# Nanobody design against a DUF1488 family protein from Sphingomonas psychrotolerans

Target sequence: MIPHWRPGMPNRLEIDQASVTDNDLTRQVEFTAELDGDEREFAVKYAVLKELSGDEPDEDALELFERFSDEIADICAEAALQRPSASVVIVDENDLE

Starting nanobody, numbered sequentially along the chain: QVQLVESGGGLVQAGGSLRLSCAASGRISRILWMGWFRQAPGKERDIVAAIRLYSGRTYYADSVKGRFTISRDNAKNTVYLQMNSLKPEDTAVYYCNAGRLFSLGRLAHSSWGQGTQVTVSS

The two are predicted to dock like this:
């Protein structure tokens, strides 16, 4: 991609809203989404929600997920392109770096 | 590291136009957004406009909506700010900023340019 932005980067990740589930046992929000016509499975760790909001996502993880959905979609799309073989793309605070 | 170089500032009469450019280089593959901030003497640095590089969605401060347009050129790794109908209150140093998180609380993890002066005379 250098000196260009990443080639083949999709315009957006299309999150299946009906699939979005808060898993407080594993401390992550889980969902499926479409990326360039392919359906992929994702998990966004609570640590990501904390970094985006500055607040612990104790009882409001789904609200934070929706509030920051554009940033989450960008990060998740990038992560999925970097991990084409992953059956579940697990996005954590290291992906924000 | 990411290097950002602003250009296009200058002196212009009220009602005039300028186009700012911000060229990005270095480790730019991880940048997800770029934007423009401005700071007048004695004031806080305020957001002017931003663009999400992946989705293309834009944000504008209310004070510049309808007058300023942010855009990008993928081939040149450059973001532009077209400033029309300039007013004396637009006088400021304009800074380019780029990073992964757009949220204001995360600006410390982003890269800044050195700034370009825009002066709008009445």
């Amino acid at each position: 991609m250098i000196p260009h932005w990443r080639p083949g980067m999709p315009n957006r990740l299309e999150i299946d809203q009906a699939s979005v589930t808060d898993n407080d046992l594993t401390r992550q929000v889980e969902f499926t989404a479409e990326l360039d016509g392919d359906e992929r499975e994702f998990a966004v760790k609570y640590a990501v929600l904390k970094e985006l909001s500055g607040d612990e996502p104790d009882e409001d993880a789904l609200e934070l997920f929706e509030r920051f959905s554009d940033e989450i979609a960008d990060i998740c799309a990038e992560a999925a392109l970097q991990r084409p073989s992953a059956s579940v793309v697990i996005v954590d605070e290291n992906d924000l770096e | 590291q990411v290097q950002l170089v602003e250009s296009g500032g200058g002196l212009v009469q009220a009602g005039g136009s300028l186009r700012l450019s911000c060229a990005a280089s270095g480790r730019i593959s991880r940048i997800l957004w770029m934007g423009w901030f401005r700071q007048a003497p004695g004031k806080e640095r305020d957001i002017v406009a931003a663009i999400r590089l992946y989705s293309g969605r834009t944000y504008y401060a209310d004070s510049v909506k309808g007058r300023f347009t942010i855009s990008r050129d993928n081939a040149k790794n450059t973001v532009y700010l077209q400033m029309n109908s300039l007013k004396p209150e637009d006088t400021a140093v304009y800074y380019c900023n780029a990073g992964r998180l757009f949220s204001l609380g995360r600006l410390a993890h982003s890269s800044w340019g050195q700034g370009t002066q825009v002066t709008v005379s009445s």

All structures and binding effects described here are computed predictions and would need confirming by experiment.

## The binder's CDR3

Step 1 made L104E and H109R in the binder's CDR3. The starting design had no reliable pose, so neither old residue had known contacts. The variant was a poorer predicted binder and was dropped. It too lacked a dependable pose, leaving no contacts to explain the result.

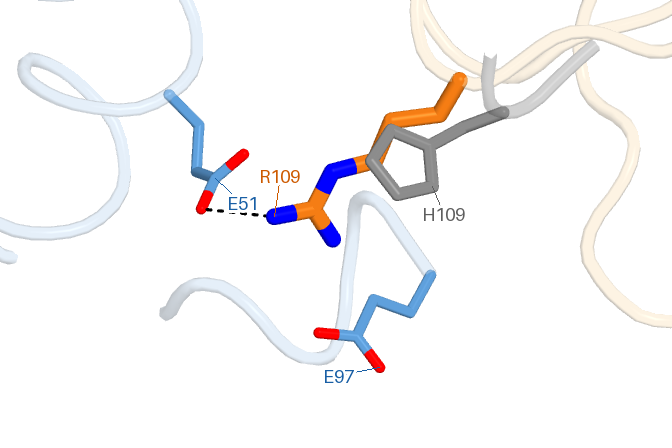
H109R near target E51 and E97, with the old side chain gray, the new one orange and target residues blue. These views use one predicted model apiece and draw its polar contacts as dashes; the discussion ignores those that don't recur across predictions.

Step 2 tried S103V alone, replacing a serine whose partners were likewise unknown. The calculation disfavored it. The placement stayed uncertain, and the starting design remained the parent sequence.

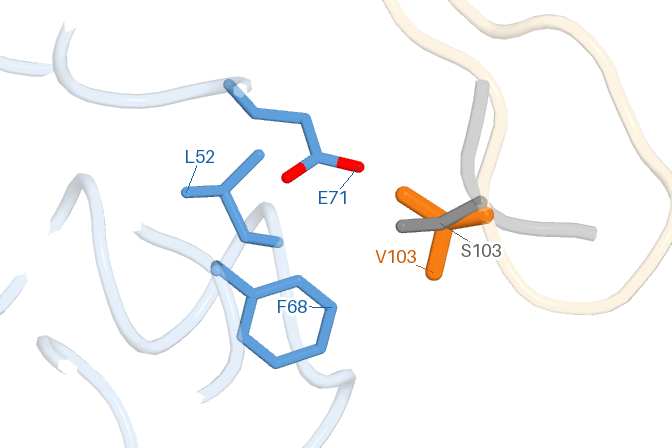
S103V with target L52, F68 and E71.

Step 3 combined S103V with H109R, still without known contacts at either position. The pair was inferior by the score and was set aside, again with no settled pose to interpret.

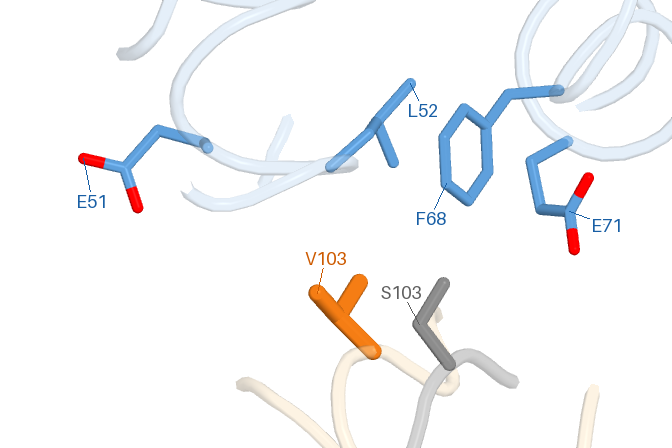
S103V beside target E51, L52, F68 and E71.

Step 4 paired F102Y with L104E, at positions with no established partners. This was a better predicted binder and became the parent sequence. A pose now emerged in which binder E104 formed a salt bridge with target R67 and lay against target F68, while binder Y102 only grazed target E71. The charge pair plausibly helped locate the loop, but neither edit was tested alone, and L104E had not been enough alongside H109R.

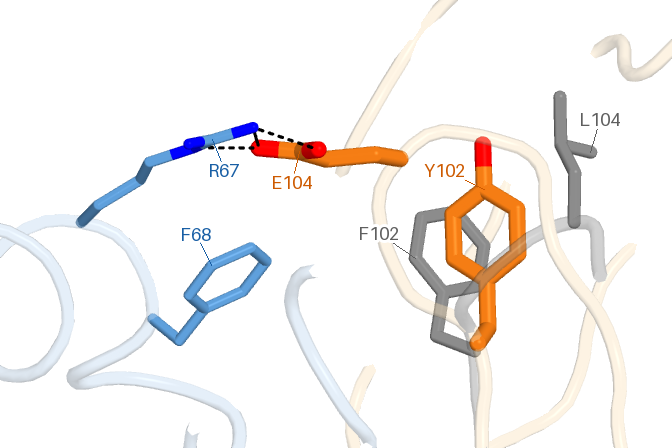
L104E and F102Y with target R67 and F68, the old binder laid onto the new pose.

## Around the target's acidic helices

Step 5 made L32F in CDR1 and R57G in CDR2. Binder L32 had rested on target E78, and binder R57 had packed against target D70 and formed a salt bridge with it, despite lying near the like charge of target R12. The variant was a far poorer predicted binder and was discarded. Its pose was no longer reliable. Losing the salt bridge, loosening the loop with glycine or crowding the interface with phenylalanine could each have contributed.

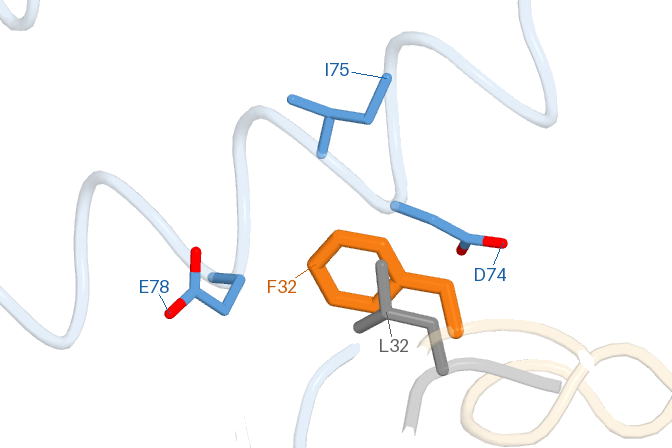
L32F near target D74, I75 and E78.

Step 6 tested H109R by itself, where the binder's histidine had lain against target E97. The edit was predicted to be strongly deleterious and was not kept. The model could no longer place the binder with confidence. Arginine would seem to suit an acidic neighbor, so the contacts did not explain the loss.

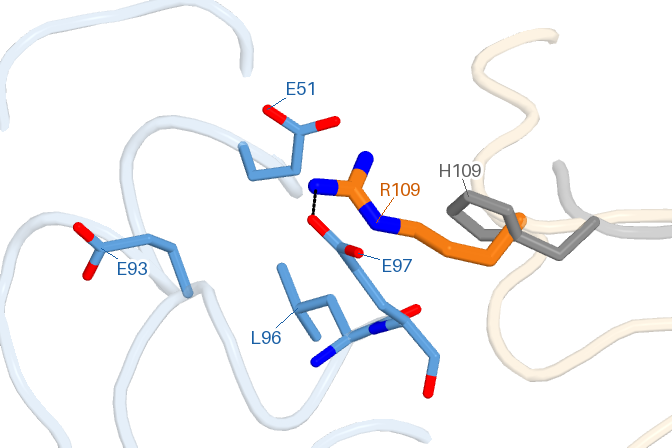
H109R with target E51, E93, L96 and E97.

Step 7 combined I28T with H109R. Binder I28 had no persistent target contact, and binder H109 again started against target E97. The calculation heavily disfavored the pair, and the pose became uncertain. Since H109R alone had done the same, little could be inferred about threonine at position 28.

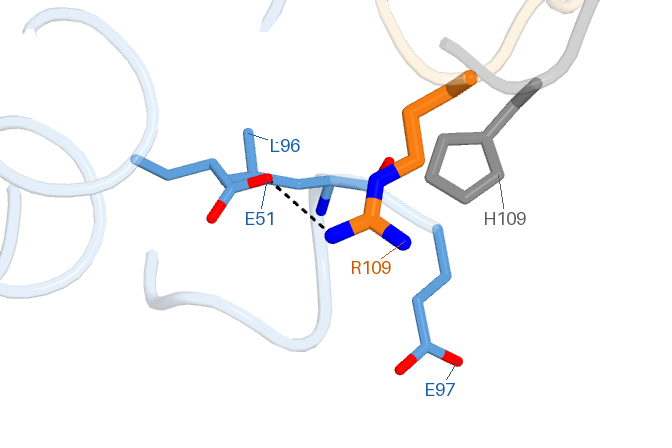
H109R beside target E51, L96 and E97.

Step 8 made R30V in CDR1. The binder's arginine had packed on target E78, formed a salt bridge with it and hydrogen-bonded to the backbone of target E97. The variant was far inferior by the score, with no trustworthy pose, and R30 stayed. Valine is short, uncharged and has no side-chain hydrogen-bond donor, so it probably could not maintain this link between two parts of the target.

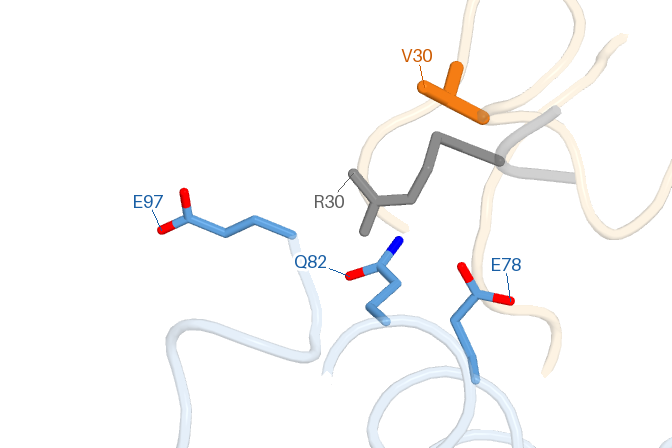
R30V with target E78, Q82 and E97.

Step 9 brought together I31Q and R52I. Binder I31 had only brushed target W5, whereas binder R52 had packed on target D70 and E71 and made salt bridges with target E71 and D74. The result was a much poorer predicted binder without a defined pose, and it was dropped. Removing a positive charge from this acidic cluster was the likelier cause, although the edits were not separated.

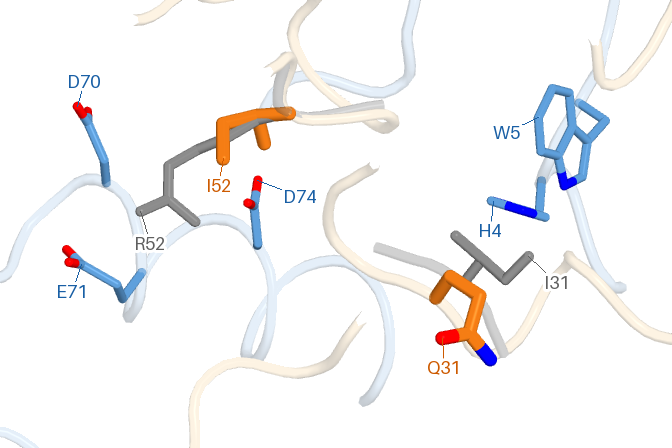
R52I and I31Q with target H4, W5, D70, E71 and D74, the variant laid onto the earlier pose.

Step 10 coupled R30V with Y54Q. Binder R30 had held target E78 and the target E97 backbone, and binder Y54 had lain across target A77 and E78. The combination was predicted to be severely deleterious and was rejected, its pose unresolved. R30V had been sufficient for such a loss, so the effect of glutamine at position 54 remained unknown.

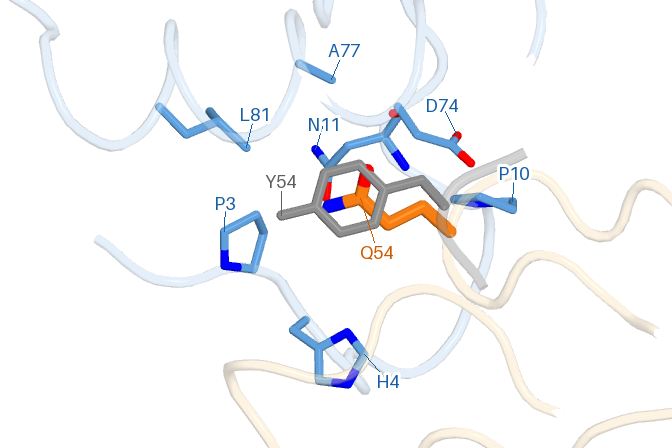
Y54Q near target P10, N11, D74 and A77, the variant laid onto the earlier pose.

Step 11 returned to S103V, now in a parent sequence whose S103 sat against target E71 and hydrogen-bonded to it. The calculation strongly disfavored the edit, the pose lost its definition, and serine was retained. Valine lacks the hydroxyl that suits a carboxylate partner. It had also fared worse before any pose was established, so its branched shape may have been a poor fit for the loop as well.

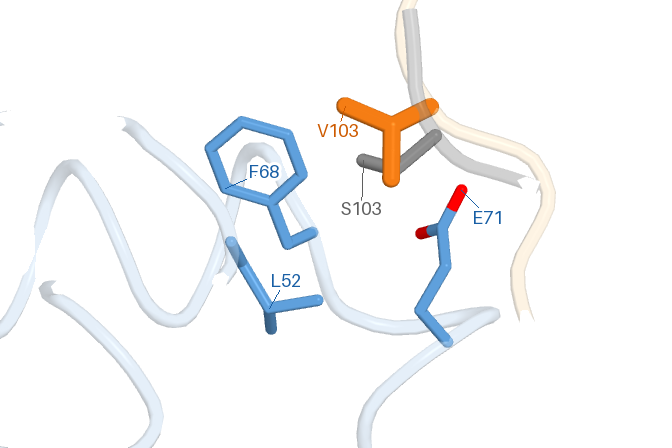
S103V next to target L52, F68 and E71.

## The target's N-terminal loop

Step 12 made S29Y and I31V in CDR1. Binder S29 had no lasting target contact, and binder I31 met target W5 only lightly. This was a far poorer predicted binder and was not carried forward. No reliable pose remained, and such sparse contacts did not account for so large a loss. A change in the shape of CDR1 was one possibility.

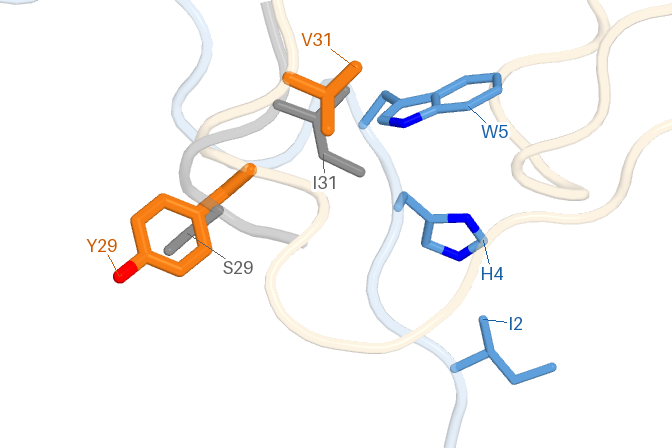
S29Y and I31V with target I2, H4 and W5.

Step 13 replaced two aromatic residues through W33A and Y54I. Binder W33 had no consistent target contact, while binder Y54 had rested on target A77 and E78. The variant was superior by the score and became the parent sequence. Binder A33 still made no steady contact, but binder I54 packed against target M9, P10, N11, R12 and D74. Binder L53 also gained target M9, and binder L101 gained target I75. The smaller side chains may have let CDR2 settle between the target's N-terminal loop and the helix carrying D74, though neither edit could be credited alone.

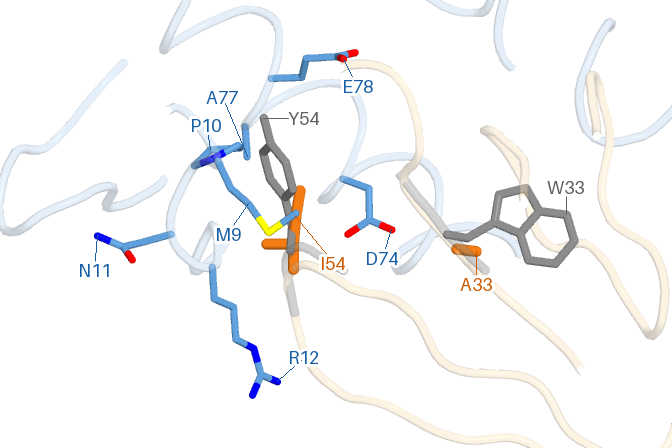
Y54I and W33A with target M9, P10, N11, R12, D74, A77 and E78.

## The far end of CDR3

Step 14 tried H109R in this new parent sequence, where the binder's histidine made only glancing contact with target L96. The calculation favored the edit, and it was kept. Binder R109 formed salt bridges with target E51 and E97, a natural role for a long, positively charged side chain. The same edit had been strongly disfavored before W33A and Y54I, which suggests that those changes positioned the binder so that arginine could use both glutamates.

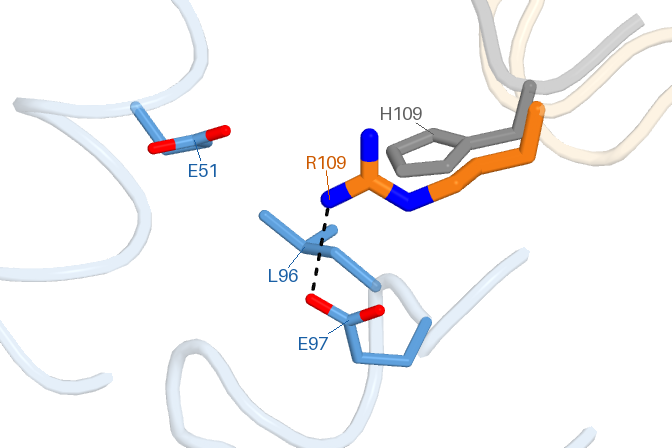
H109R shown with target E51, L96 and E97.

Step 15 made L107I, at a binder position with no regular target contact. The edit was predicted to be beneficial and joined the parent sequence. Isoleucine made no steady contact either, but elsewhere binder Y59 gained a hydrogen bond to target D70. Direct contacts did not explain the gain; branching closer to the backbone may have adjusted CDR3 and, with it, how the binder sat.

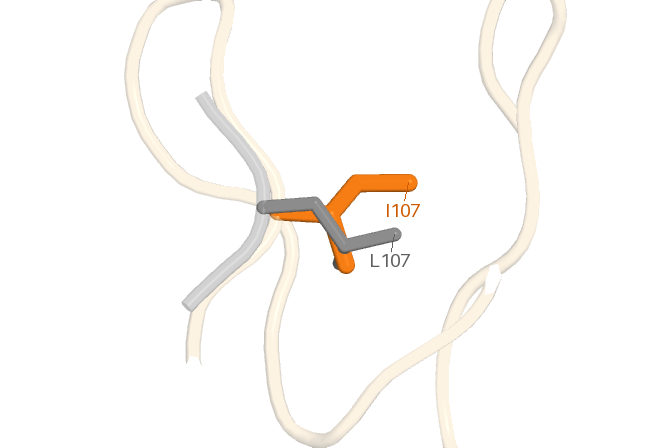
L107I, with no target residue close enough to be drawn.

## CDR1 and its neighbors

Step 16 tested S29L. By now binder S29 made a backbone hydrogen bond with target R6. The edit was predicted to be roughly neutral, so the parent sequence stood. Leucine kept that bond and added packing against target R6. A backbone interaction can survive a change of side chain, and the extra contact apparently added little.

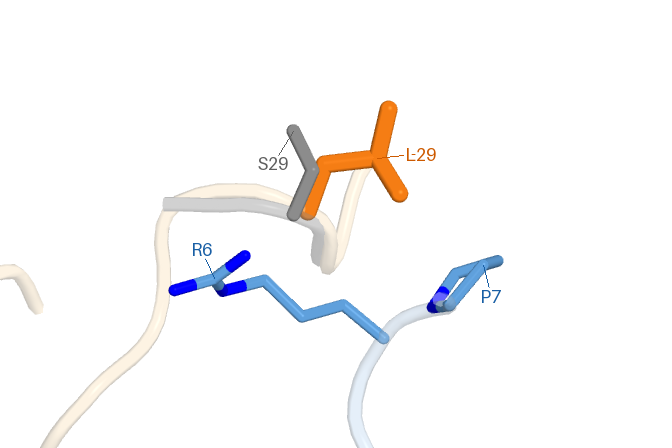
S29L with target R6 and P7.

Step 17 combined L32K with S55A. Binder L32 had packed against target D74, and binder S55 against target R12. The variant was far inferior by the score and was discarded, with no dependable pose. Acidic neighbors were evidently no guarantee for lysine, which may have disturbed leucine's packing in a region already rich in binder arginines. The lost serine hydroxyl could also have mattered.

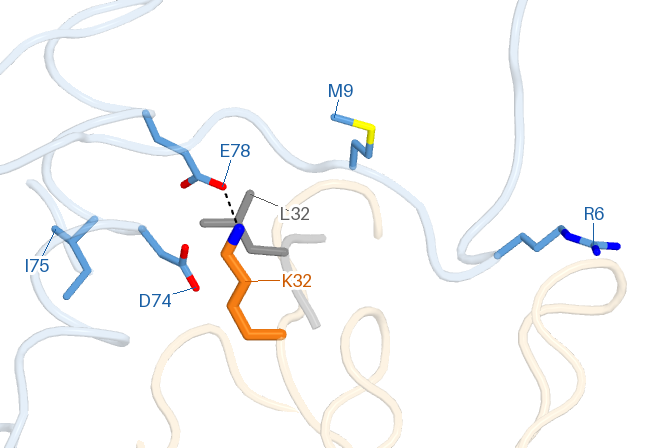
L32K among target R6, M9, D74, I75 and E78.

Step 18 made I31Q and R100N. Binder I31 had lightly touched target R6 and M9. Binder R100 had formed a salt bridge with target E78, hydrogen-bonded to the backbone of target D95 and E97, and packed on E97. The calculation strongly disfavored the pair, which lost the pose and was dropped. Asparagine lacks arginine's reach and charge, making R100N the more plausible cause, but I31Q was never tested alone.

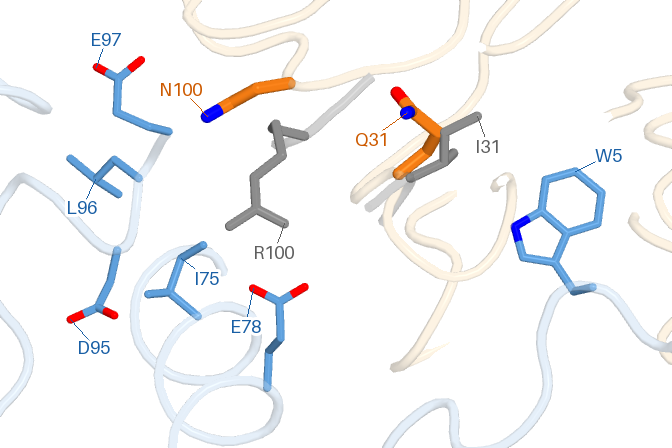
R100N and I31Q with target W5, I75, E78, D95, L96 and E97, the variant laid onto the earlier pose.

## What the predictions favor on this target

The best design came from step 15 and carried W33A, Y54I, F102Y, L104E, L107I and H109R. It was a far better predicted binder than the start, with a confidently modelled interface.

Final sequence: QVQLVESGGGLVQAGGSLRLSCAASGRISRILAMGWFRQAPGKERDIVAAIRLISGRTYYADSVKGRFTISRDNAKNTVYLQMNSLKPEDTAVYYCNAGRLYSEGRIARSSWGQGTQVTVSS

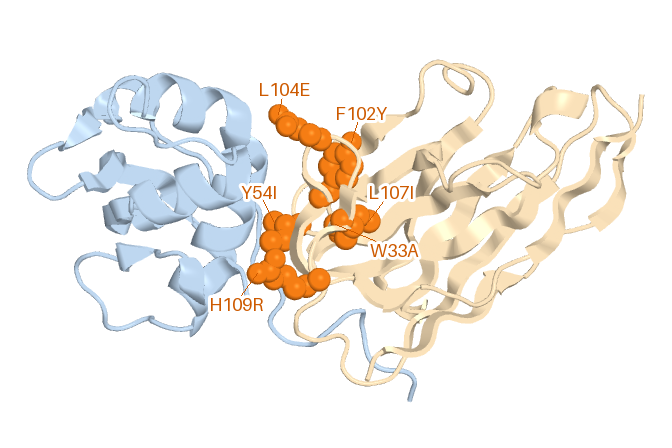
The final complex, with the target pale blue, the binder pale orange and side chains that differ from the start as orange spheres.

The predictions favored long, positive side chains facing the target's acidic residues. Binder R30 and R100 linked target E78 to the backbone around target E97, R52 engaged target E71 and D74, and R57 paired with target D70. Binder R109 bridged target E51 and E97, but was favored only once W33A and Y54I were present. Binder E104 supplied the opposite charge for target R67, while the hydroxyl-bearing S103 and Y59 hydrogen-bonded to target E71 and D70, respectively.

Aliphatic side chains supplied much of the modelled packing: binder L53 and I54 on the target's N-terminal loop, L32 on target D74, and L101 on target E71 and I75. Target W5 lay against binder M34 and L53 and the framework residues N74, N77 and V79. Binder I28 and S29 met target R6, with leucine tolerated at position 29.

The clearest edits to avoid, according to the predictions, were R30V and S103V, each disfavored alone. Replacing binder I31, L32, R52, R57 or R100 also looked risky, though that evidence came only from paired edits.